Client: The target is a TlpA family protein disulfide reductase from a Pyrinomonadaceae bacterium.

Target sequence: MNETNPTTNVAGGKAEPVLNANGGASVKAGSGTSNALPASVMSVEIKALDGGAFKLSDYAGKVVVLDLWATWCPPCRDEIPHLVELSKEYQAQGLEVIGLDVDPLQDDAETVRDFAQEFAINYKIGWAERDLAASLMRGNGSIPQTLVITRDGRVLEHFIGYHPRRTPAKMRQAIEQALKM

Starting binder: MRMPIGVDMAPEDVEELIRRLKSKLKVKASYDPEKKVLIVEPDDPKDKYTVSDLYEEFSKELD

Co-folded model of the target and the binder:
């Protein structure tokens, strides 16, 4: 008679990186609070490239594709044109793409602005300071990482790395699934 | 500067990428297959190497 159910072993808000330690693998979200972003992450103030600030909670009700990147990162550079296209394609259906530069010491505002102009980035850009980046990346410090976040703040899929032939279809599938939710 | 790059590649392809990076650029490169993280770092921490040279080698392995 062991009613100390799975809820005792699975604390809400904790990430269990079953697939997150496997770069390039995606993790499908189940139900349950283990894939929800913590309220502290959702409410942190993020410095925006356009001079203001925003919070992830400002996008409640939208499907969010959150991209963790830096200007020097080769697969990030390959991914960005696809993100620009996805932003154009799905914005009317409730998709918001947000890029968070994770290297503010190397990538100051002028550098990121010039990069964004060169790549015709059409989505929101800000910086993930050290603590925010650590929370989102959950023990894997590599980039790119891309989170597909449901309208209620749950991580449906977490992509680590980017492959130009395989990742676009998987990411599109995740976005379309999240938009139906 | 250390560049932790997430890779979505088969391990043998990552090993070939490492060989090409070391042969073409003055870098150290190592790979953690469990986390799928490739770390690239200049041999001389004061040297800058061009992002386009690194990008070129990555593009060859991802096509």

Consultant: Every structure here is computed, and each verdict on binding comes from those models rather than from measurement.

Client: Is P4K an upgrade over the starting binder?

Consultant: No, it's a predicted downgrade. The swap replaces a rigid proline in the binder's first strand with a flexible, positively charged lysine. Neither version has a reliable placement on the target, so there are no contacts to explain the drop.

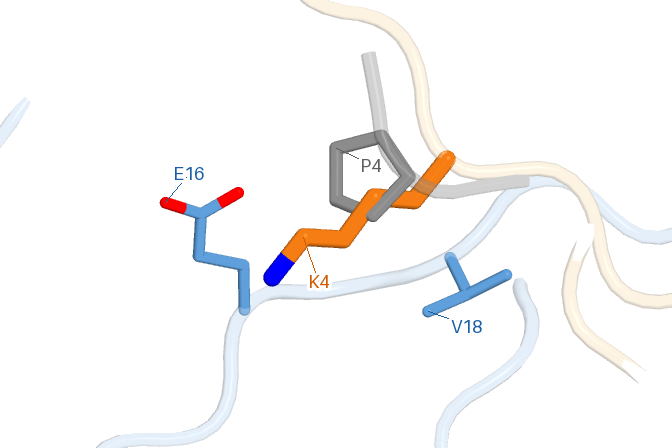
P4K near target E16 and V18, with the old binder laid onto the new pose, the old side chain in gray, the new one in orange and target residues in blue. Throughout, dashed lines are the polar contacts of just the one model drawn; the discussion ignores those that don't recur across predictions.

Client: Would M1S hurt how this binder sticks to the target?

Consultant: Yes, it's predicted to hurt. The binder's first residue, in a loop, goes from a long, greasy methionine to a small, polar serine. That leaves less hydrophobic surface to bury, but with the docking uncertain before and after, I can't point to a lost interaction.

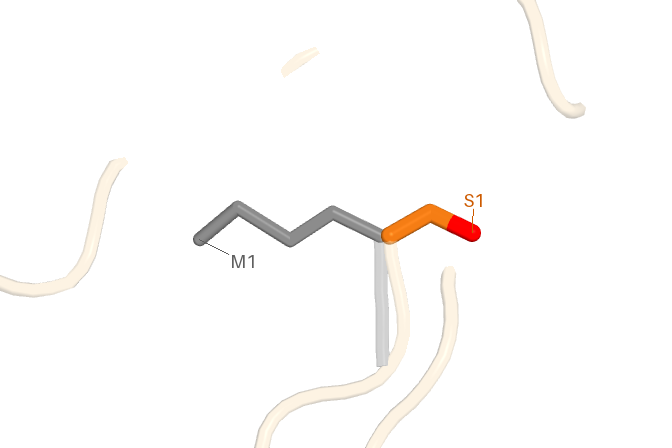
M1S, with the old binder laid onto the new pose and no target residue close enough to draw.

Client: Quick question: does K36R make it bind better?

Consultant: No, it's predicted to bind worse. Arginine keeps the positive charge at this spot in the binder's third strand and offers more hydrogen bond donors. The binder still finds no definite seat on the target, so the cause is unclear.

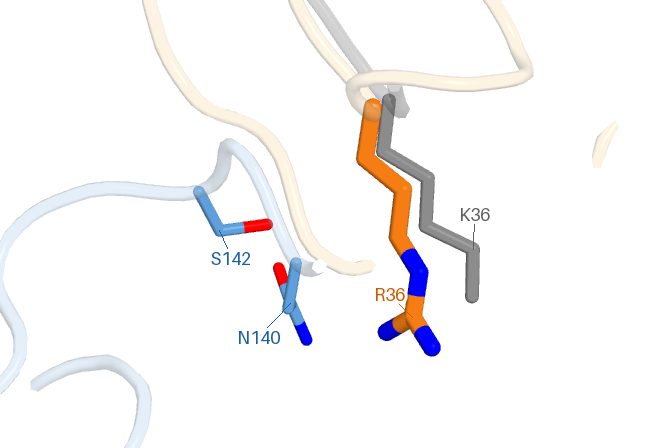
K36R near target N140 and S142, with the old binder laid onto the new pose.

Client: For my report, what is the expected effect of E34L/F58Q?

Consultant: It's expected to diminish binding. A binder loop trades an acid for hydrophobic leucine, while the second helix trades an aromatic ring for polar glutamine. There is no trustworthy interface to inspect, and I can't separate the effects of the two swaps.

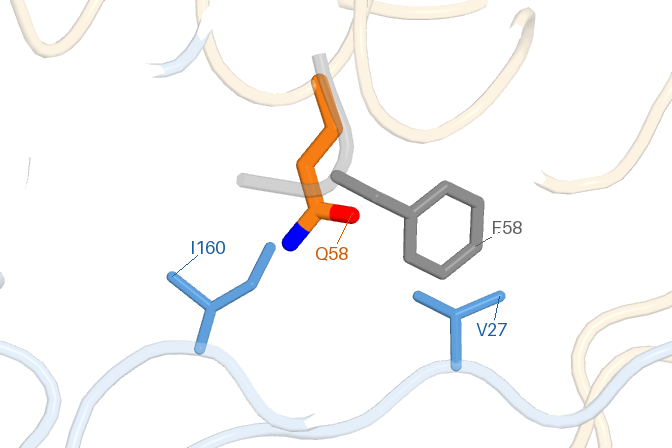
F58Q near target V27 and I160, with the old binder laid onto the new pose.

Client: Which direction does binding move with D8N/L62V?

Consultant: Downward, in the prediction. D8N removes a negative charge from the loop after the binder's first strand. L62V puts valine, which generally suits helices less well than leucine, in the second helix. The placement remains unresolved, so contacts offer no explanation.

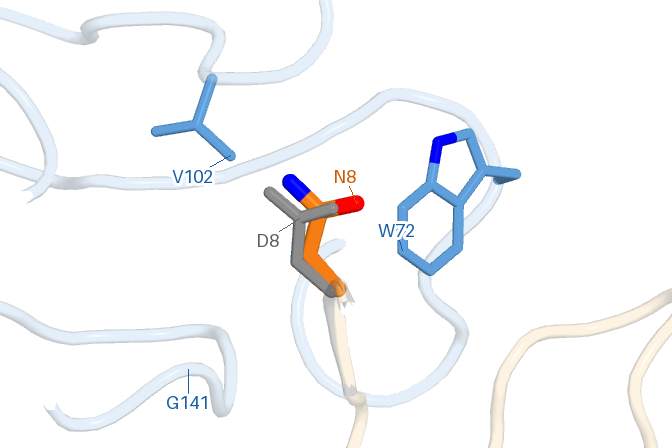
D8N near target W72, V102 and G141, with the old binder laid onto the new pose.

Client: Is P4E an upgrade over the best design so far?

Consultant: No, it's modelled as a downgrade, and we keep the starting sequence. A negative charge at this first-strand position fails to settle the binder, just as the positive one did. Both swaps give up proline's backbone restraint, though these uncertain models can't show whether that matters.

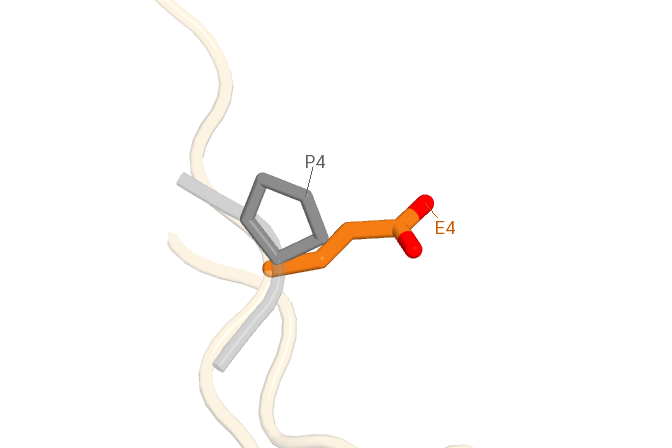
P4E, with the old binder laid onto the new pose and no target residue within drawing range.

Client: Would K35S/K36Y hurt binding?

Consultant: No, it should help, according to the prediction. The binder now takes up a well-defined position. Its Y36, in the third strand, lies against target L19, N20 and A21, while S35, in the preceding loop, only grazes L19. Tyrosine's broad ring plausibly covers that leucine and alanine better than a charged lysine can, although this mutant alone can't divide the credit. Both swaps carry forward.

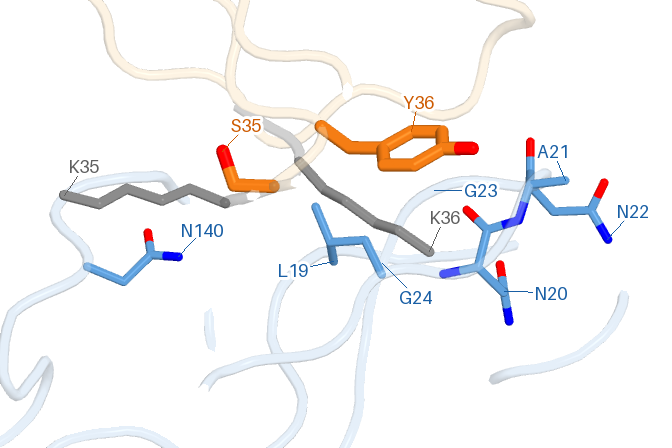
K35S/K36Y with target L19, N20, A21, N22, G23, G24 and N140.

Client: Does D8E/K48E make it bind better?

Consultant: No, it's predicted to bind worse, and the defined docking is lost. In the best design so far, binder D8 rests against target N22 and H163, and binder K48, in the second helix, leans on target W72. D8E keeps the charge but lengthens the side chain, which may spoil a close fit. K48E reverses the charge and shortens the hydrocarbon stretch available to the tryptophan. Either could be responsible.

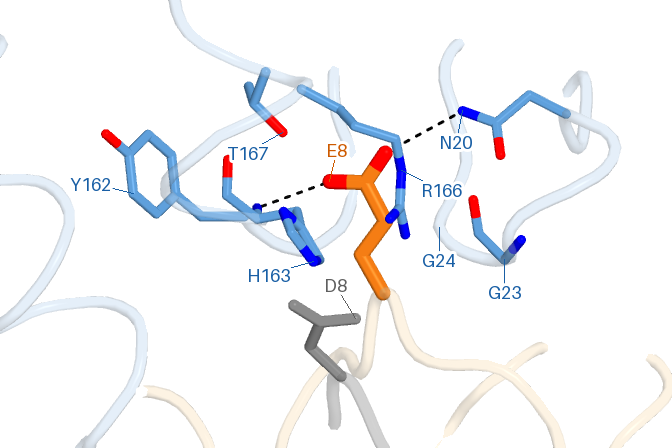
D8E with target N20, G23, G24, Y162, H163, R166 and T167.

Client: In short, what is the expected effect of S35K?

Consultant: It's expected to enhance binding, and it carries forward. Serine only brushed target L19, and the restored lysine brushes N140 as well. Its longer reach may help, but such light contacts hardly explain the gain. The best design so far now differs from the start only by K36Y, so the tyrosine is enough to establish the modelled docking.

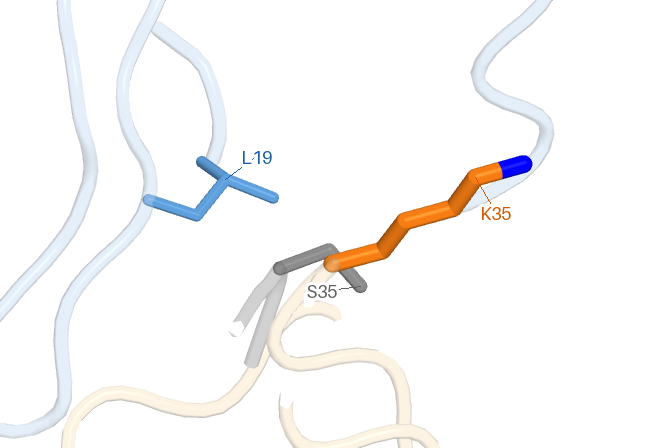
S35K beside target L19.

Client: Which way does binding move with M3D?

Consultant: Sharply downward, by the prediction. M3, in the binder's first strand, sits against target W72, and with aspartate there the binder no longer has a dependable placement. Methionine's flexible, nonpolar chain can mold itself to a tryptophan ring. A short, charged aspartate probably loses that packing and is costly to shield from water.

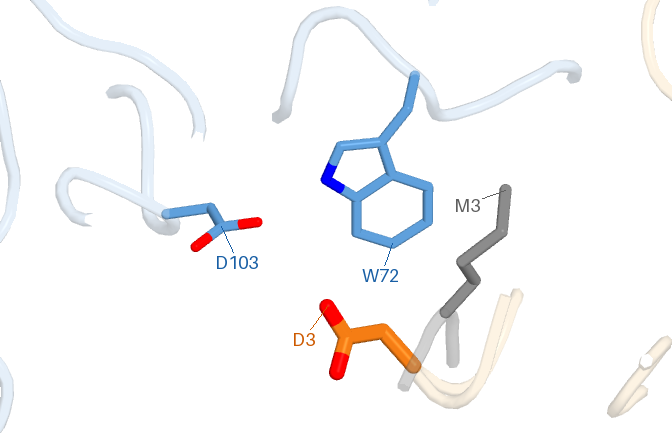
M3D with target W72 and D103.

Client: Is P4V/K35T an upgrade?

Consultant: No, it's a large predicted downgrade, with no convincing docking left. Binder P4 had nestled against target W72 and G141 and made a backbone hydrogen bond with I143, while K35 only skimmed L19 and N140. Valine is hydrophobic too, but lacks the ring that fixes proline's backbone. The closer contacts make P4V the natural suspect, yet serine at 35 also did worse than lysine, so threonine may share the blame.

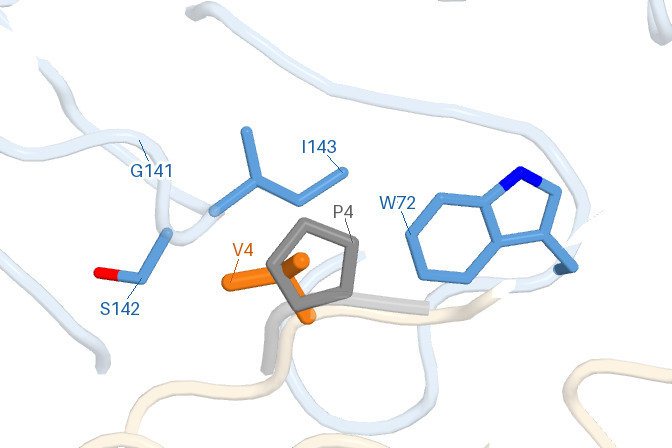
P4V with target W72, G141, S142 and I143, the mutant laid onto the earlier design's pose.

Client: Would P4I/M9W hurt how it sticks?

Consultant: Yes, it's predicted to hurt. Binder I4 keeps the backbone bond to target I143 and touches G141 and S142, but gives up proline's contact with W72. In the binder's loop, M9 had a faint contact with target A21, and the bulkier W9 finds no lasting partner.

Elsewhere, binder K48 gains a salt bridge to target D103 but loses its hydrogen bond to Q106. Binder M1 also leaves Q106, and binder V37 leaves S142. The new charge pair apparently doesn't repay those losses, which I can't assign to one swap.

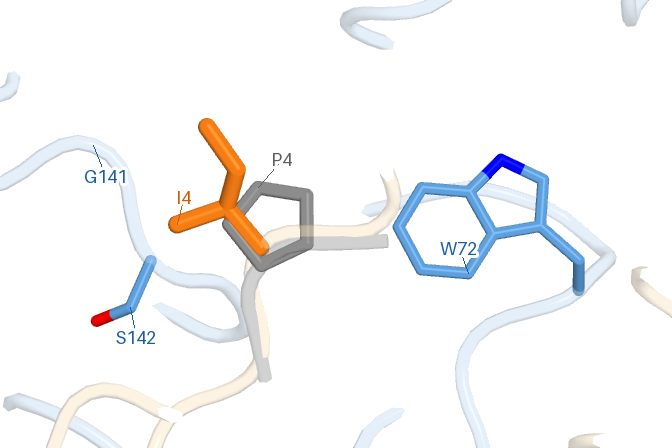
P4I with target W72, G141 and S142.

Client: Quick one: does P4F/E34M make it bind better?

Consultant: No, predicted binding is much worse. Binder F4 retains the backbone bond to target I143 but loses the packing against W72 and G141. At binder loop position 34, glutamate's slight touch on target L19 gives way to a methionine with no consistent contact.

The whole binder shifts. Its D8 now touches target G24 and hydrogen bonds to that backbone, its L62 backbone bonds to target R165, and its M1 loses target Q106. My inference is that proline's compact shape suits the spot beside W72 better than hydrophobic bulk does, though E34M clouds the comparison.

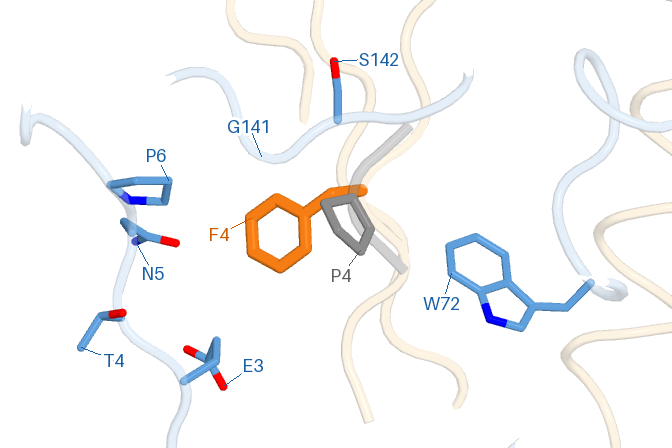
P4F with target E3, T4, N5, P6, W72, G141 and S142.

Client: What effect on binding should I report for G6A?

Consultant: It's expected to enhance binding greatly, and it carries forward. Glycine in the binder's first strand already made a backbone hydrogen bond with target I143. Alanine keeps that bond and sets its methyl group against target I160. This likely fills a small hydrophobic gap without disturbing the backbone pairing. Alanine is also less flexible than glycine, which may help hold the strand in its bound shape.

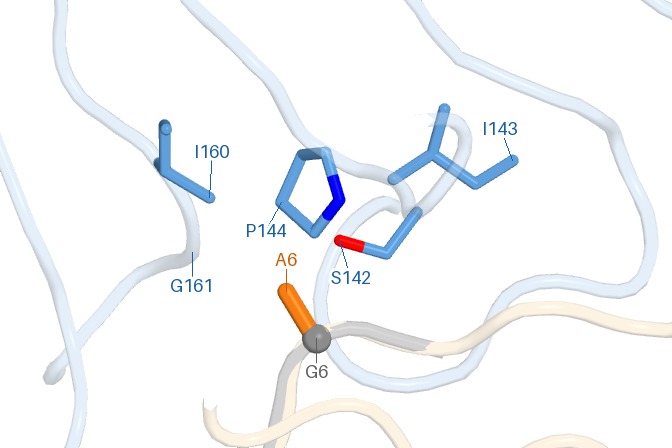
G6A with target S142, I143, P144, I160 and G161.

Client: Which direction does binding move with Y55L?

Consultant: Steeply downward, as modelled. Y55, in the binder's second helix, spans target P74 and P75, whereas leucine reaches only P74. Binder S52 picks up a contact with P74, but that evidently doesn't compensate. Aromatic faces stack well against proline rings, so the tyrosine probably supplies a breadth and flatness that leucine lacks.

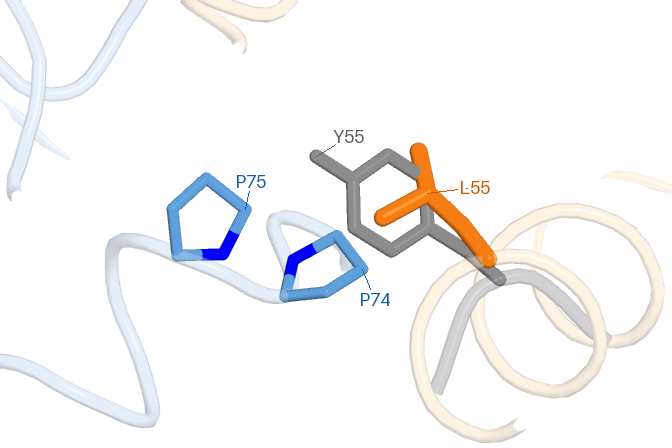
Y55L with target P74 and P75.

Client: Is V37N/D53F an upgrade over the best design so far?

Consultant: No, it's a predicted downgrade. Position 37, in the binder's third strand, touches target S142 as either valine or asparagine. In the second helix, D53 had a marginal contact with target R77, and phenylalanine makes no stable contact at all. Losing an acid near that arginine could matter, as could losing valine's preference for strands, but the contacts don't settle it.

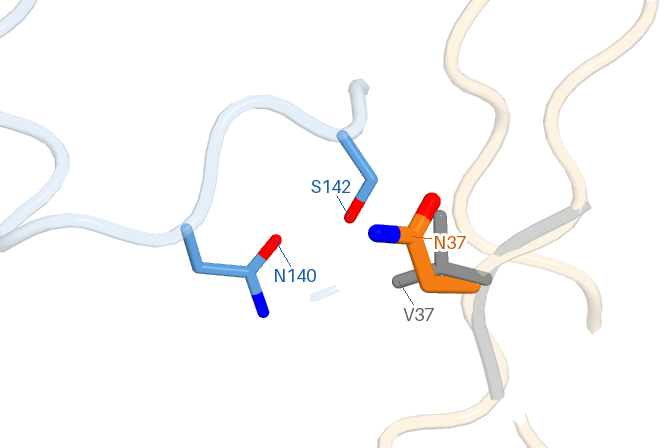
V37N with target N140 and S142.

Client: So which design comes out best overall?

Consultant: The starting binder with G6A/K36Y. It has a confidently modelled interface and is predicted to bind far better than the start.

Final binder: MRMPIAVDMAPEDVEELIRRLKSKLKVKASYDPEKYVLIVEPDDPKDKYTVSDLYEEFSKELD

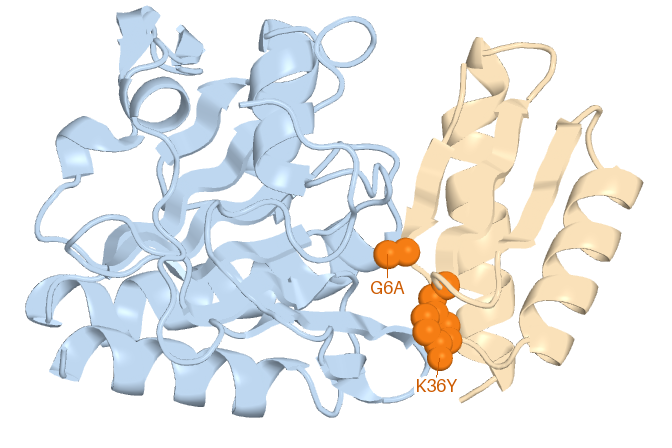
The final complex, with the target in pale blue, the binder in pale orange and the side chains that differ from the start as orange spheres.

Client: What does this target want from a binder?

Consultant: The predictions favor a first strand whose backbone hydrogen bonds to target I143 from binder positions 4 and 6, with a small nonpolar alanine at 6 to meet target I160. They favor aromatic rings on two patches: binder Y36 against target L19, and binder Y55 across target P74 and P75, with binder I5 also touching P75.

Target W72 is the hub, surrounded by the nonpolar parts of binder M1, M3, P4, K48 and Y49. Polar contacts complete the modelled interface. Binder K48 hydrogen bonds to target Q106, Y49 to target T71 and S52 to the backbone of target W72, while binder E56 forms a salt bridge with target R77. These bonds weren't tested individually.

The predictions argue against an acid at binder position 3, leucine at 55, a return to glycine at 6, or a positive side chain in place of Y36. They prefer lysine to serine at 35. More tentatively, since the evidence comes largely from paired swaps, they favor keeping D8, V37, K48 and D53, along with the proline at 4, where every mutant carrying a replacement fared worse.